# Edits to a nanobody against a Bacillales receiver domain protein

The target was the cyclic-phosphate processing Receiver domain-containing protein from Bacillales, possibly a single domain of it: MIHLYLDDYRRCPKGFKLARNADECLMALQLEEVDILSLDYDLGPSGVTGRDVVTQMINQGLFPREVYLHTSSMCGKKEMYELLYQHKPEYMILHNGPMPAKVAERIAEEYEGV

The starting binder was a nanobody (VHH): QVQLVESGGALVQPGGSLRLSCAASGFTLSNYAMSWYRQAPGKEREWVAAISARGDRTSYEDSVKGRFTISRDDARNTVYLQMNSLKPEDTAVYYCARHEWVGDYLVAYWGQGTQVTVSS

This is the structural model for those sequences.
């Protein structure tokens, strides 16, 4: 099981795998069992966004155990949240915001302990 | 050395069927998720299908759903793509890929490809 961070610009938190674009993110979800997924909306100049990733997650039935949204785009966050909320399985925990520092610190500590 | 060798590409008429094979050597296939991609002339390589390491999850690009089936035979170290109801727009070089995490990066290992041509 992995933790996955979708961002075209930022470095991922310790203990996370990095997807720099939609294709990498979807491939990781297809290949791995994912615990925490943290999504950005803005993925660079191509016009592909985190909403496109969410749409494909829904179409393919690819859901992690827990989702955070770390985007500064208020409209993008709302779109992703509403789509995920409407279609997610009962087991998936969905947050309408970024991962709290305490959660990131816990995962970083678990990574260093391995 | 990691090696992926695709085979089975051919010229077929529209509506026909074809089965592609991807023979893996230099690693144990059962440890890795696998995918198929294709590249038509003048286009970028695009994802077609993926299968999990356990074989219990498959996924397909929308235009091939219901027509293509990815499968694996881990005893033979081989991945397959069964292609039915072929259309001219399926004409492409088809590539098998293995994906592996190297640090935080997802790295793909590609085969050389096999040509599929759908034409009357």
């Amino acid at each position: 099981m992995i933790h996955l961070y979708l961002d075209d610009y930022r470095r991922c938190p310790k203990g996370f795998k990095l997807a720099r674009n939609a294709d990498e993110c979807l491939m990781a979800l297809q290949l791995e069992e994912v615990d925490i997924l943290s999504l950005d909306y803005d993925l660079g100049p191509s016009g592909v966004t985190g909403r496109d990733v969410v749409t494909q997650m829904i179409n393919q039935g690819l859901f992690p155990r827990e989702v955070y949204l770390h985007t500064s785009s208020m409209c993008g966050k709302k779109e992703m949240y509403e789509l995920l909320y409407q279609h997610k399985p009962e087991y998936m925990i969905l947050h309408n915001g970024p991962m709290p520092a305490k959660v990131a610190e816990r995962i970083a500590e678990e990574y260093e302990g391995v | 050395q990691v090696q992926l060798v695709e085979s089975g590409g051919a010229l077929v008429q529209p509506g026909g069927s074809l089965r592609l094979s991807c023979a893996a050597s230099g690693f144990t296939l059962s440890n890795y998720a696998m995918s198929w991609y294709r590249q038509a002339p003048g286009k970028e390589r695009e994802w077609v299908a993926a299968i999990s390491a356990r074989g219990d999850r498959t996924s397909y690009e929308d235009s091939v759903k219901g027509r293509f089936t990815i499968s694996r035979d881990d005893a033979r170290n081989t991945v397959y793509l069964q292609m039915n109801s072929l259309k001219p727009e399926d004409t492409a070089v088809y590539y098998c890929a293995r994906h592996e995490w190297v640090g935080d990066y997802l790295v793909a290992y590609w085969g050389q490809g096999t040509q599929v041509t759908v034409s009357s």

The site combined helical target residues, including Glu24, Met27, Ala28, Gln30 and Leu31, with strand residues Lys17 and Leu18 and loop residues such as Cys12, Arg20 and Glu32. The starting nanobody met the helical surface with its framework and all three complementarity-determining regions (CDRs), while CDR3 also reached the strand. Numbering was sequential along each chain and followed no antibody scheme.

All structures and binding effects were computed, not measured. Each step edited the parent sequence, meaning the best design up to that point.

Step 1. S35E, Y105I and L106N were made together. Binder Ser35 had touched target Met27, Tyr105 had rested on target Arg20, and Leu106 had covered target Met27 and Leu31. The result was a large predicted loss, and the parent sequence was kept. No reliable binding pose emerged. Polar groups may have suited the hydrophobic patch poorly, but no single edit could be blamed.

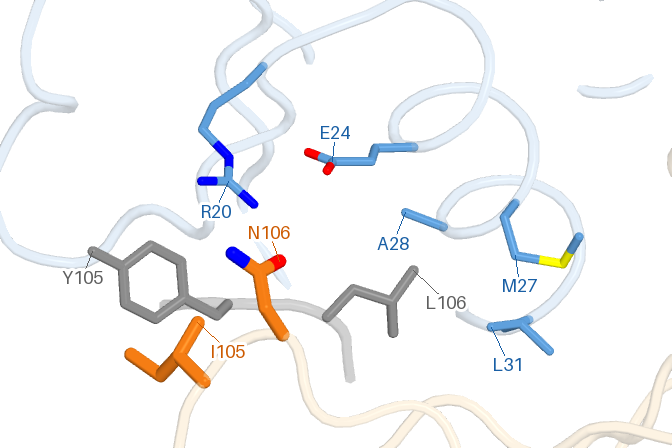
L106N and Y105I, laid onto the earlier design's pose near target Arg20, Met27 and Leu31, with old side chains gray, new ones orange and target residues blue. In every panel, a dashed line is a polar contact in that particular model; the text counts only contacts that most of the models share.

Step 2. S35L and L106D changed two of the same positions, while R57V replaced a CDR2 arginine that had grazed target Leu29, Glu32 and Leu62. The calculation strongly disfavored the set, which was dropped. The complex could not be modelled with confidence. Placing a carboxylate beside target Met27 and Leu31 was one possible cost.

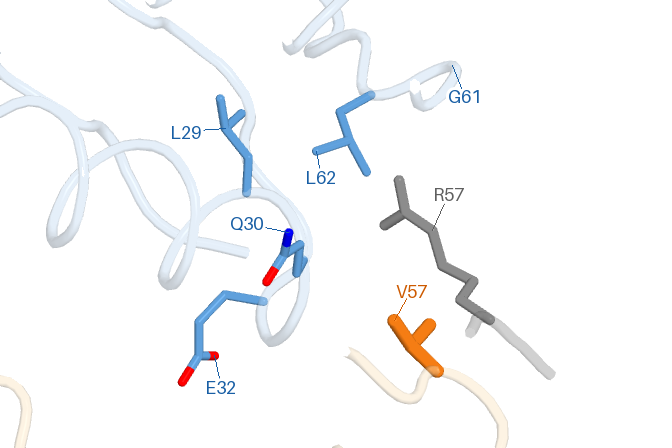
R57V near target Leu29, Glu32 and Leu62.

Step 3. D104P replaced a CDR3 aspartate that had contacted target Cys12 and formed a backbone-to-backbone hydrogen bond with target Leu18. Predicted binding was much stronger, and the edit entered the parent sequence. Binder Pro104 kept the hydrogen bond and lay against target Lys17. Proline may have stiffened the loop in a suitable shape, or simply removed a charge from fairly nonpolar surroundings.

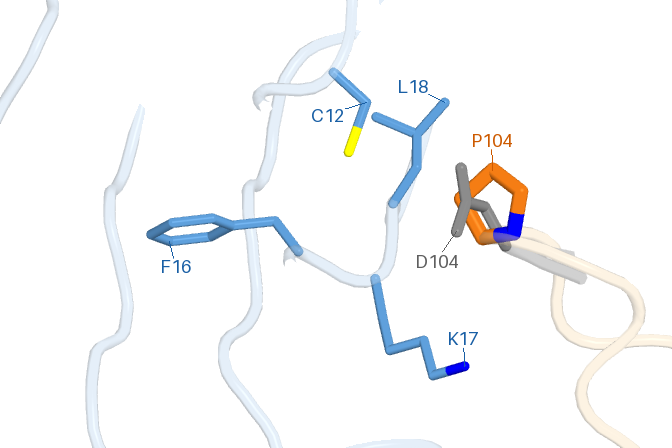
D104P beside target Cys12, Phe16, Lys17 and Leu18.

Step 4. S52M, H99V and Y105D were combined. Binder Ser52 in CDR2 had scarcely reached target Leu31; in CDR3, His99 had contacted target Met27 and Leu31, and Tyr105 target Leu18 and Arg20. A predicted gain followed, and all three edits were carried forward. Binder Met52 now packed against target Leu31, Val99 retained the histidine's partners, and Asp105 formed a salt bridge with target Arg20. Framework Tyr37 gained a hydrogen bond to target Gln30, although binder Trp47, Arg57 and Ser59 gave up contacts. Better nonpolar packing and charge pairing could both have contributed.

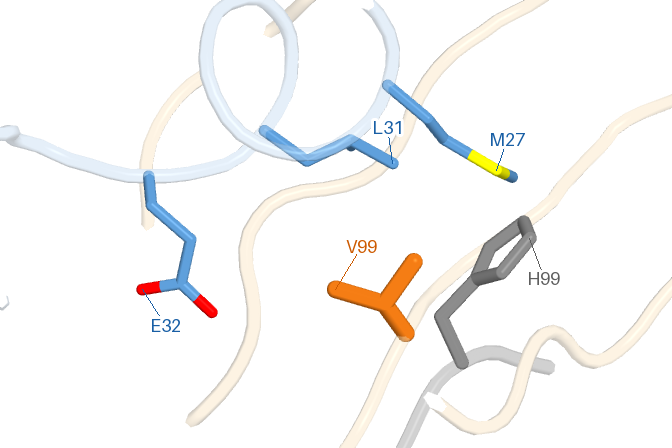
H99V beside target Met27, Leu31 and Glu32.

Step 5. D105R reversed the charge of the binder residue paired with target Arg20. Predicted binding became much weaker, so the aspartate stayed. Binder Arg105 touched target Leu18 and made a salt bridge with target Glu24, but also sat close to target Arg20. Exchanging attraction for repulsion there probably outweighed the new pairing.

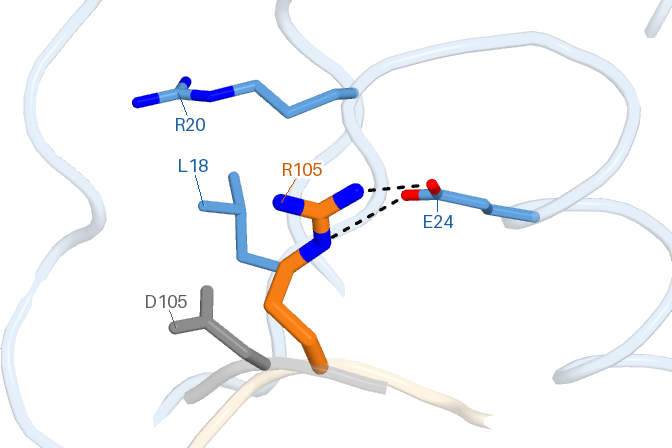
D105R among target Leu18, Arg20 and Glu24.

Step 6. P104V replaced the CDR3 proline, which in this parent sequence touched target Cys12 and bonded to the backbone of target Leu18. The edit gave a large predicted loss and was not retained. Binder Val104 kept the hydrogen bond but packed against target Leu18 instead of Cys12. Binder Ser35, Tyr37 and Trp101 lost packing contacts while Leu106 gained some, suggesting an unfavorable shift across the interface.

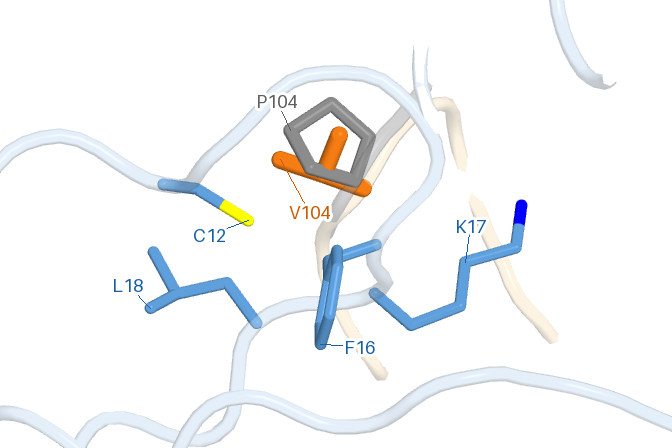
P104V beside target Cys12, Phe16, Lys17 and Leu18.

Step 7. V99H restored histidine where binder Val99 had lain against target Met27 and Leu31. It was strongly disfavored by the calculation, and valine remained. No dependable pose was obtained, so contacts offered no explanation, but the reversal suggested that valine had mattered in step 4.

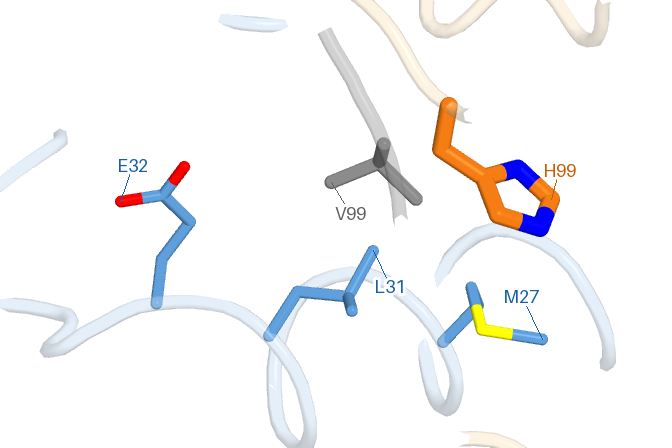
V99H with target Met27, Leu31 and Glu32.

Step 8. R98F was paired with P104V in CDR3. Binder Arg98 had only brushed target Leu31, while Pro104 had engaged target Cys12 and the Leu18 backbone. Predicted binding was stronger, and both edits joined the parent sequence. Binder Phe98 still hardly touched the target, whereas Val104 packed against both target Cys12 and Leu18 and kept the hydrogen bond. Only R98F distinguished this variant from that of step 6, so valine's effect appeared to depend on position 98. Direct contacts did not explain phenylalanine's role, which may have been to shape the loop.

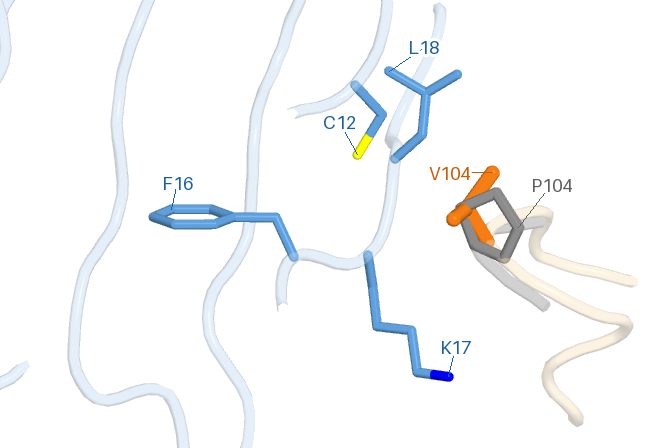
P104V near target Cys12, Phe16, Lys17 and Leu18.

Step 9. V99H was applied to the updated parent sequence, where valine still contacted target Met27 and Leu31. The predicted loss was large, and the edit was discarded. Binder His99 reached the same residues, but Ser35 lost target Leu31, and Tyr37 lost its packing and hydrogen bond with target Gln30. The larger, more polar ring probably unsettled its neighbors, despite new contacts from binder Met52 and Leu106.

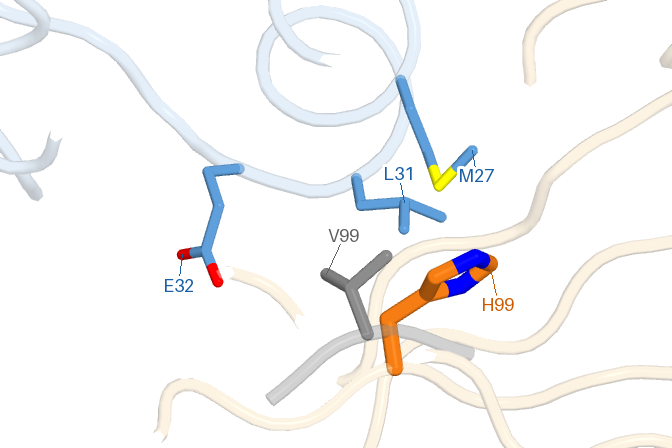
V99H beside target Met27, Leu31 and Glu32.

Step 10. F98R and V99F changed adjacent binder residues, the first marginally touching target Leu31 and the second resting on target Met27 and Leu31. Predicted binding was much weaker, and neither edit was kept. Binder Arg98 had no consistent partner. Phe99 kept the valine's contacts, but binder Ser35, Tyr37 and Ala108 lost packing against the target helix. Crowding at position 99 was plausible, although step 6 suggested that restoring Arg98 alongside Val104 could have been enough.

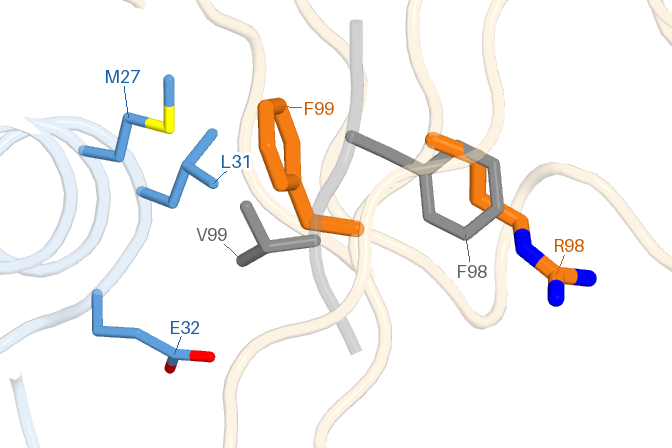
V99F and F98R near target Met27, Leu31 and Glu32.

Step 11. M52N, V99H and D105R altered binder residues that had contacted, respectively, target Leu31, target Met27 and Leu31, and target Arg20. The calculation strongly disfavored the combination, leaving the parent sequence unchanged. Binder Asn52 hardly reached target Leu31, His99 kept its partners, and Arg105 again paired with target Glu24 while approaching the like charge of target Arg20. Framework Tyr37 lost its hydrogen bond. Two of these edits had been costly alone, so the effect of M52N remained unknown.

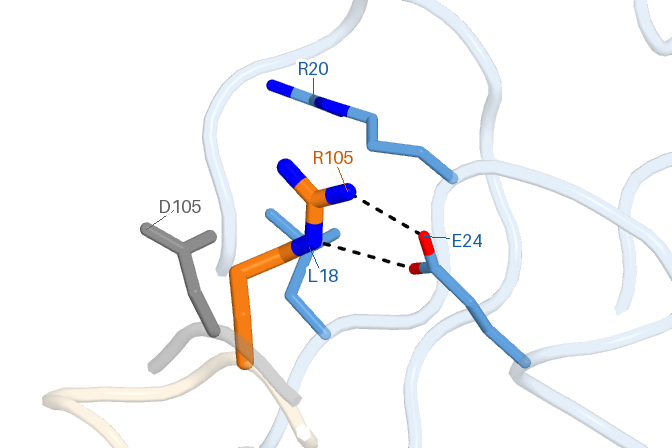
D105R beside target Leu18, Arg20 and Glu24.

Step 12. A53K replaced a CDR2 alanine that had no persistent contact with the target. Predicted binding was essentially unchanged, and alanine was kept. Lysine also found no partner, which probably explained why its length and charge were tolerated.

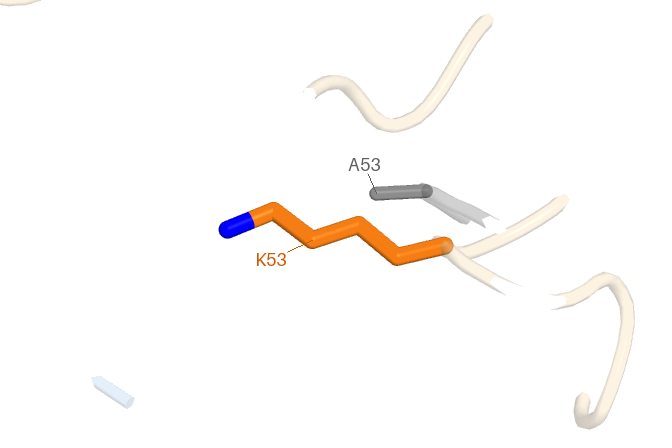
A53K, with no target residue close enough to be drawn.

Step 13. W101R replaced the CDR3 tryptophan that had nestled among target Ile2, Lys17, Ala28 and Glu32 and hydrogen-bonded to the last of these. A large predicted loss resulted, so tryptophan stayed. The variant could not be placed reliably on the target. Although arginine could in principle pair with glutamate, it probably could not replace the broad packing surface of the indole ring.

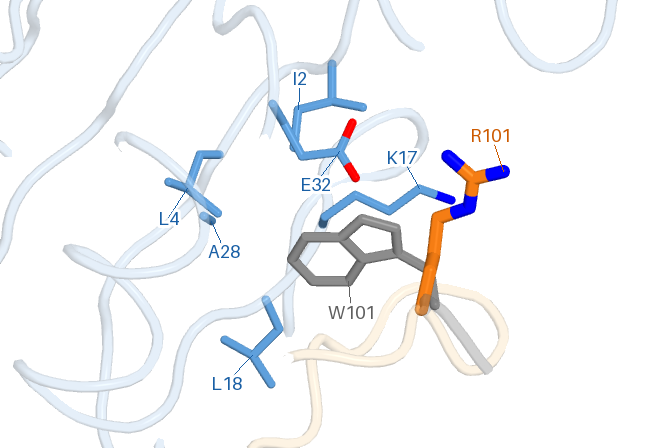
W101R among target Ile2, Lys17, Ala28 and Glu32.

Step 14. M34W enlarged a CDR1 residue that had made only glancing contact with target Leu31. Predicted binding weakened sharply, and the edit was dropped. Binder Trp34 touched the target just as lightly, so contacts did not explain the result. This position usually points into a nanobody's core, where tryptophan may have been too bulky.

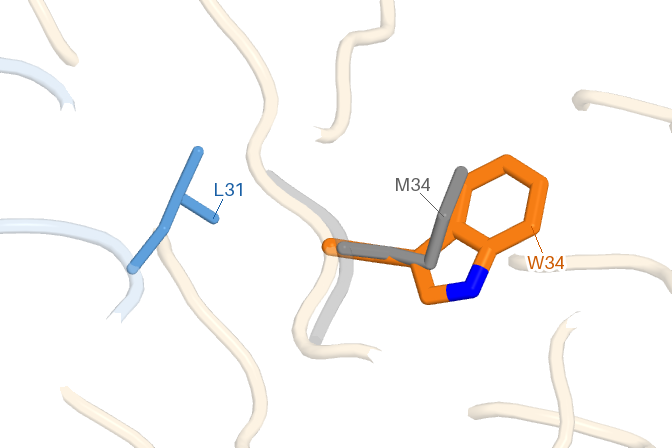
M34W near target Leu31.

Step 15. G103E added a side chain to a CDR3 glycine whose backbone had hydrogen-bonded to target Lys17. The calculation showed no clear preference, and glycine remained. Binder Glu103 kept that bond without adding a salt bridge, consistent with a position that acted mainly through its backbone.

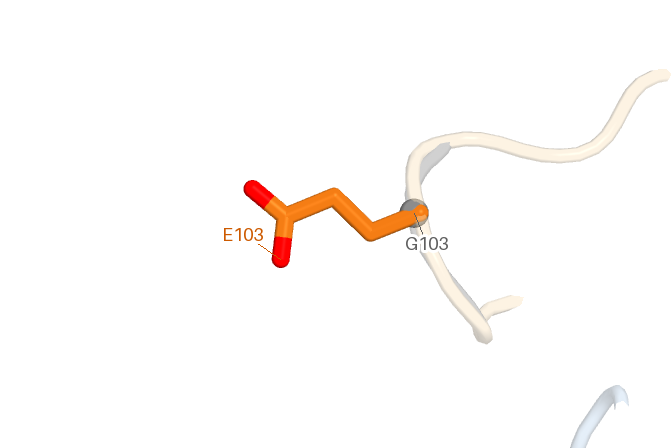
G103E, with no target residue near enough to be drawn.

Step 16. V104W replaced the CDR3 valine that had packed against target Cys12 and Leu18 and bonded to the latter's backbone. The outcome was a large predicted loss, and valine was retained. Binder Trp104 contacted only target Cys12. Its backbone hydrogen bond disappeared, as did the bonds from binder Gly103 to target Lys17 and from binder Trp101 to target Glu32. The large ring probably pushed the loop away from the strand.

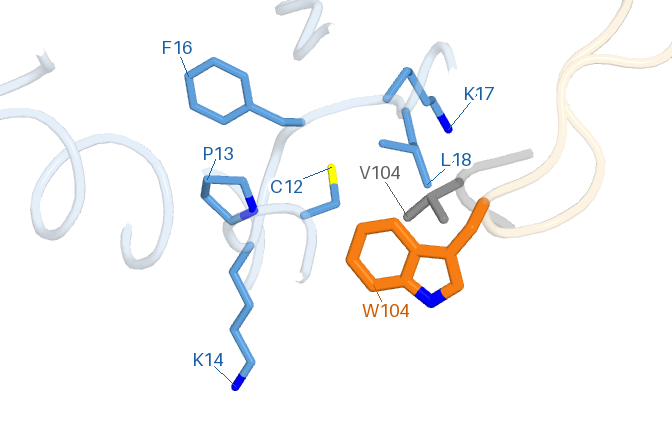
V104W beside target Cys12, Phe16, Lys17 and Leu18.

Step 17. R57S shortened a CDR2 arginine that by now formed a salt bridge with target Glu33. Predicted binding stayed about the same, and the parent sequence was kept. Binder Ser57 made no lasting contact, suggesting that the bridge had contributed little, as is common for solvent-exposed charge pairs.

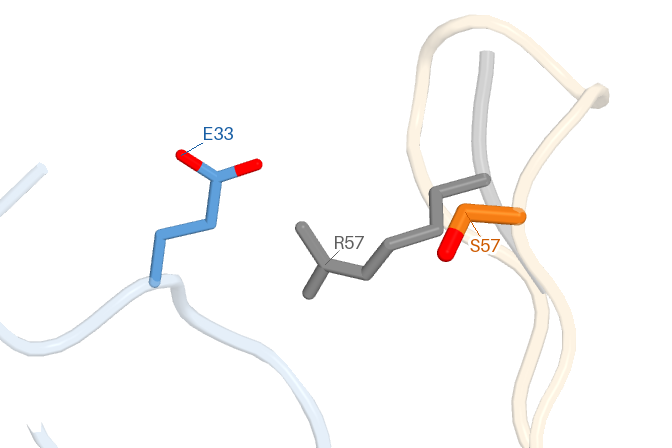
R57S near target Glu33.

The best design arose in step 8 and carried S52M, R98F, H99V, D104V and Y105D relative to the start: QVQLVESGGALVQPGGSLRLSCAASGFTLSNYAMSWYRQAPGKEREWVAAIMARGDRTSYEDSVKGRFTISRDDARNTVYLQMNSLKPEDTAVYYCAFVEWVGVDLVAYWGQGTQVTVSS

Its predicted binding was much stronger than that of the starting nanobody, and its interface was modelled with confidence.

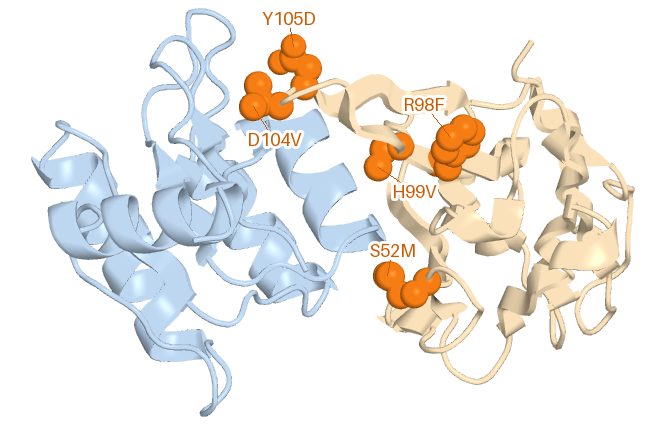
The whole final complex, with the target pale blue, the binder pale orange and side chains that differ from the start as orange spheres.

Overall, the predictions favored largely nonpolar cover for target Met27 and Leu31, with compact Val99 supported by binder Ala33, Ser35, Met52, Ala108 and Trp110. Framework Tyr37 and Trp47 engaged target Gln30, and binder Leu106 lay against target Glu24 and Ala28. Elsewhere in CDR3, they favored tryptophan at 101, an acidic residue at 105 opposite target Arg20, and a small nonpolar residue at 104 that preserved the backbone bond to target Leu18: proline, or valine when accompanied by Phe98. Binder positions 53, 57 and 103 tolerated the single edits tried. The predictions disfavored histidine at 99, arginine at 101 or 105, and tryptophan at 34 or 104. Phenylalanine at 99, larger residues at 35 and polar residues at 106 also appeared best avoided, though these were tested only alongside other edits.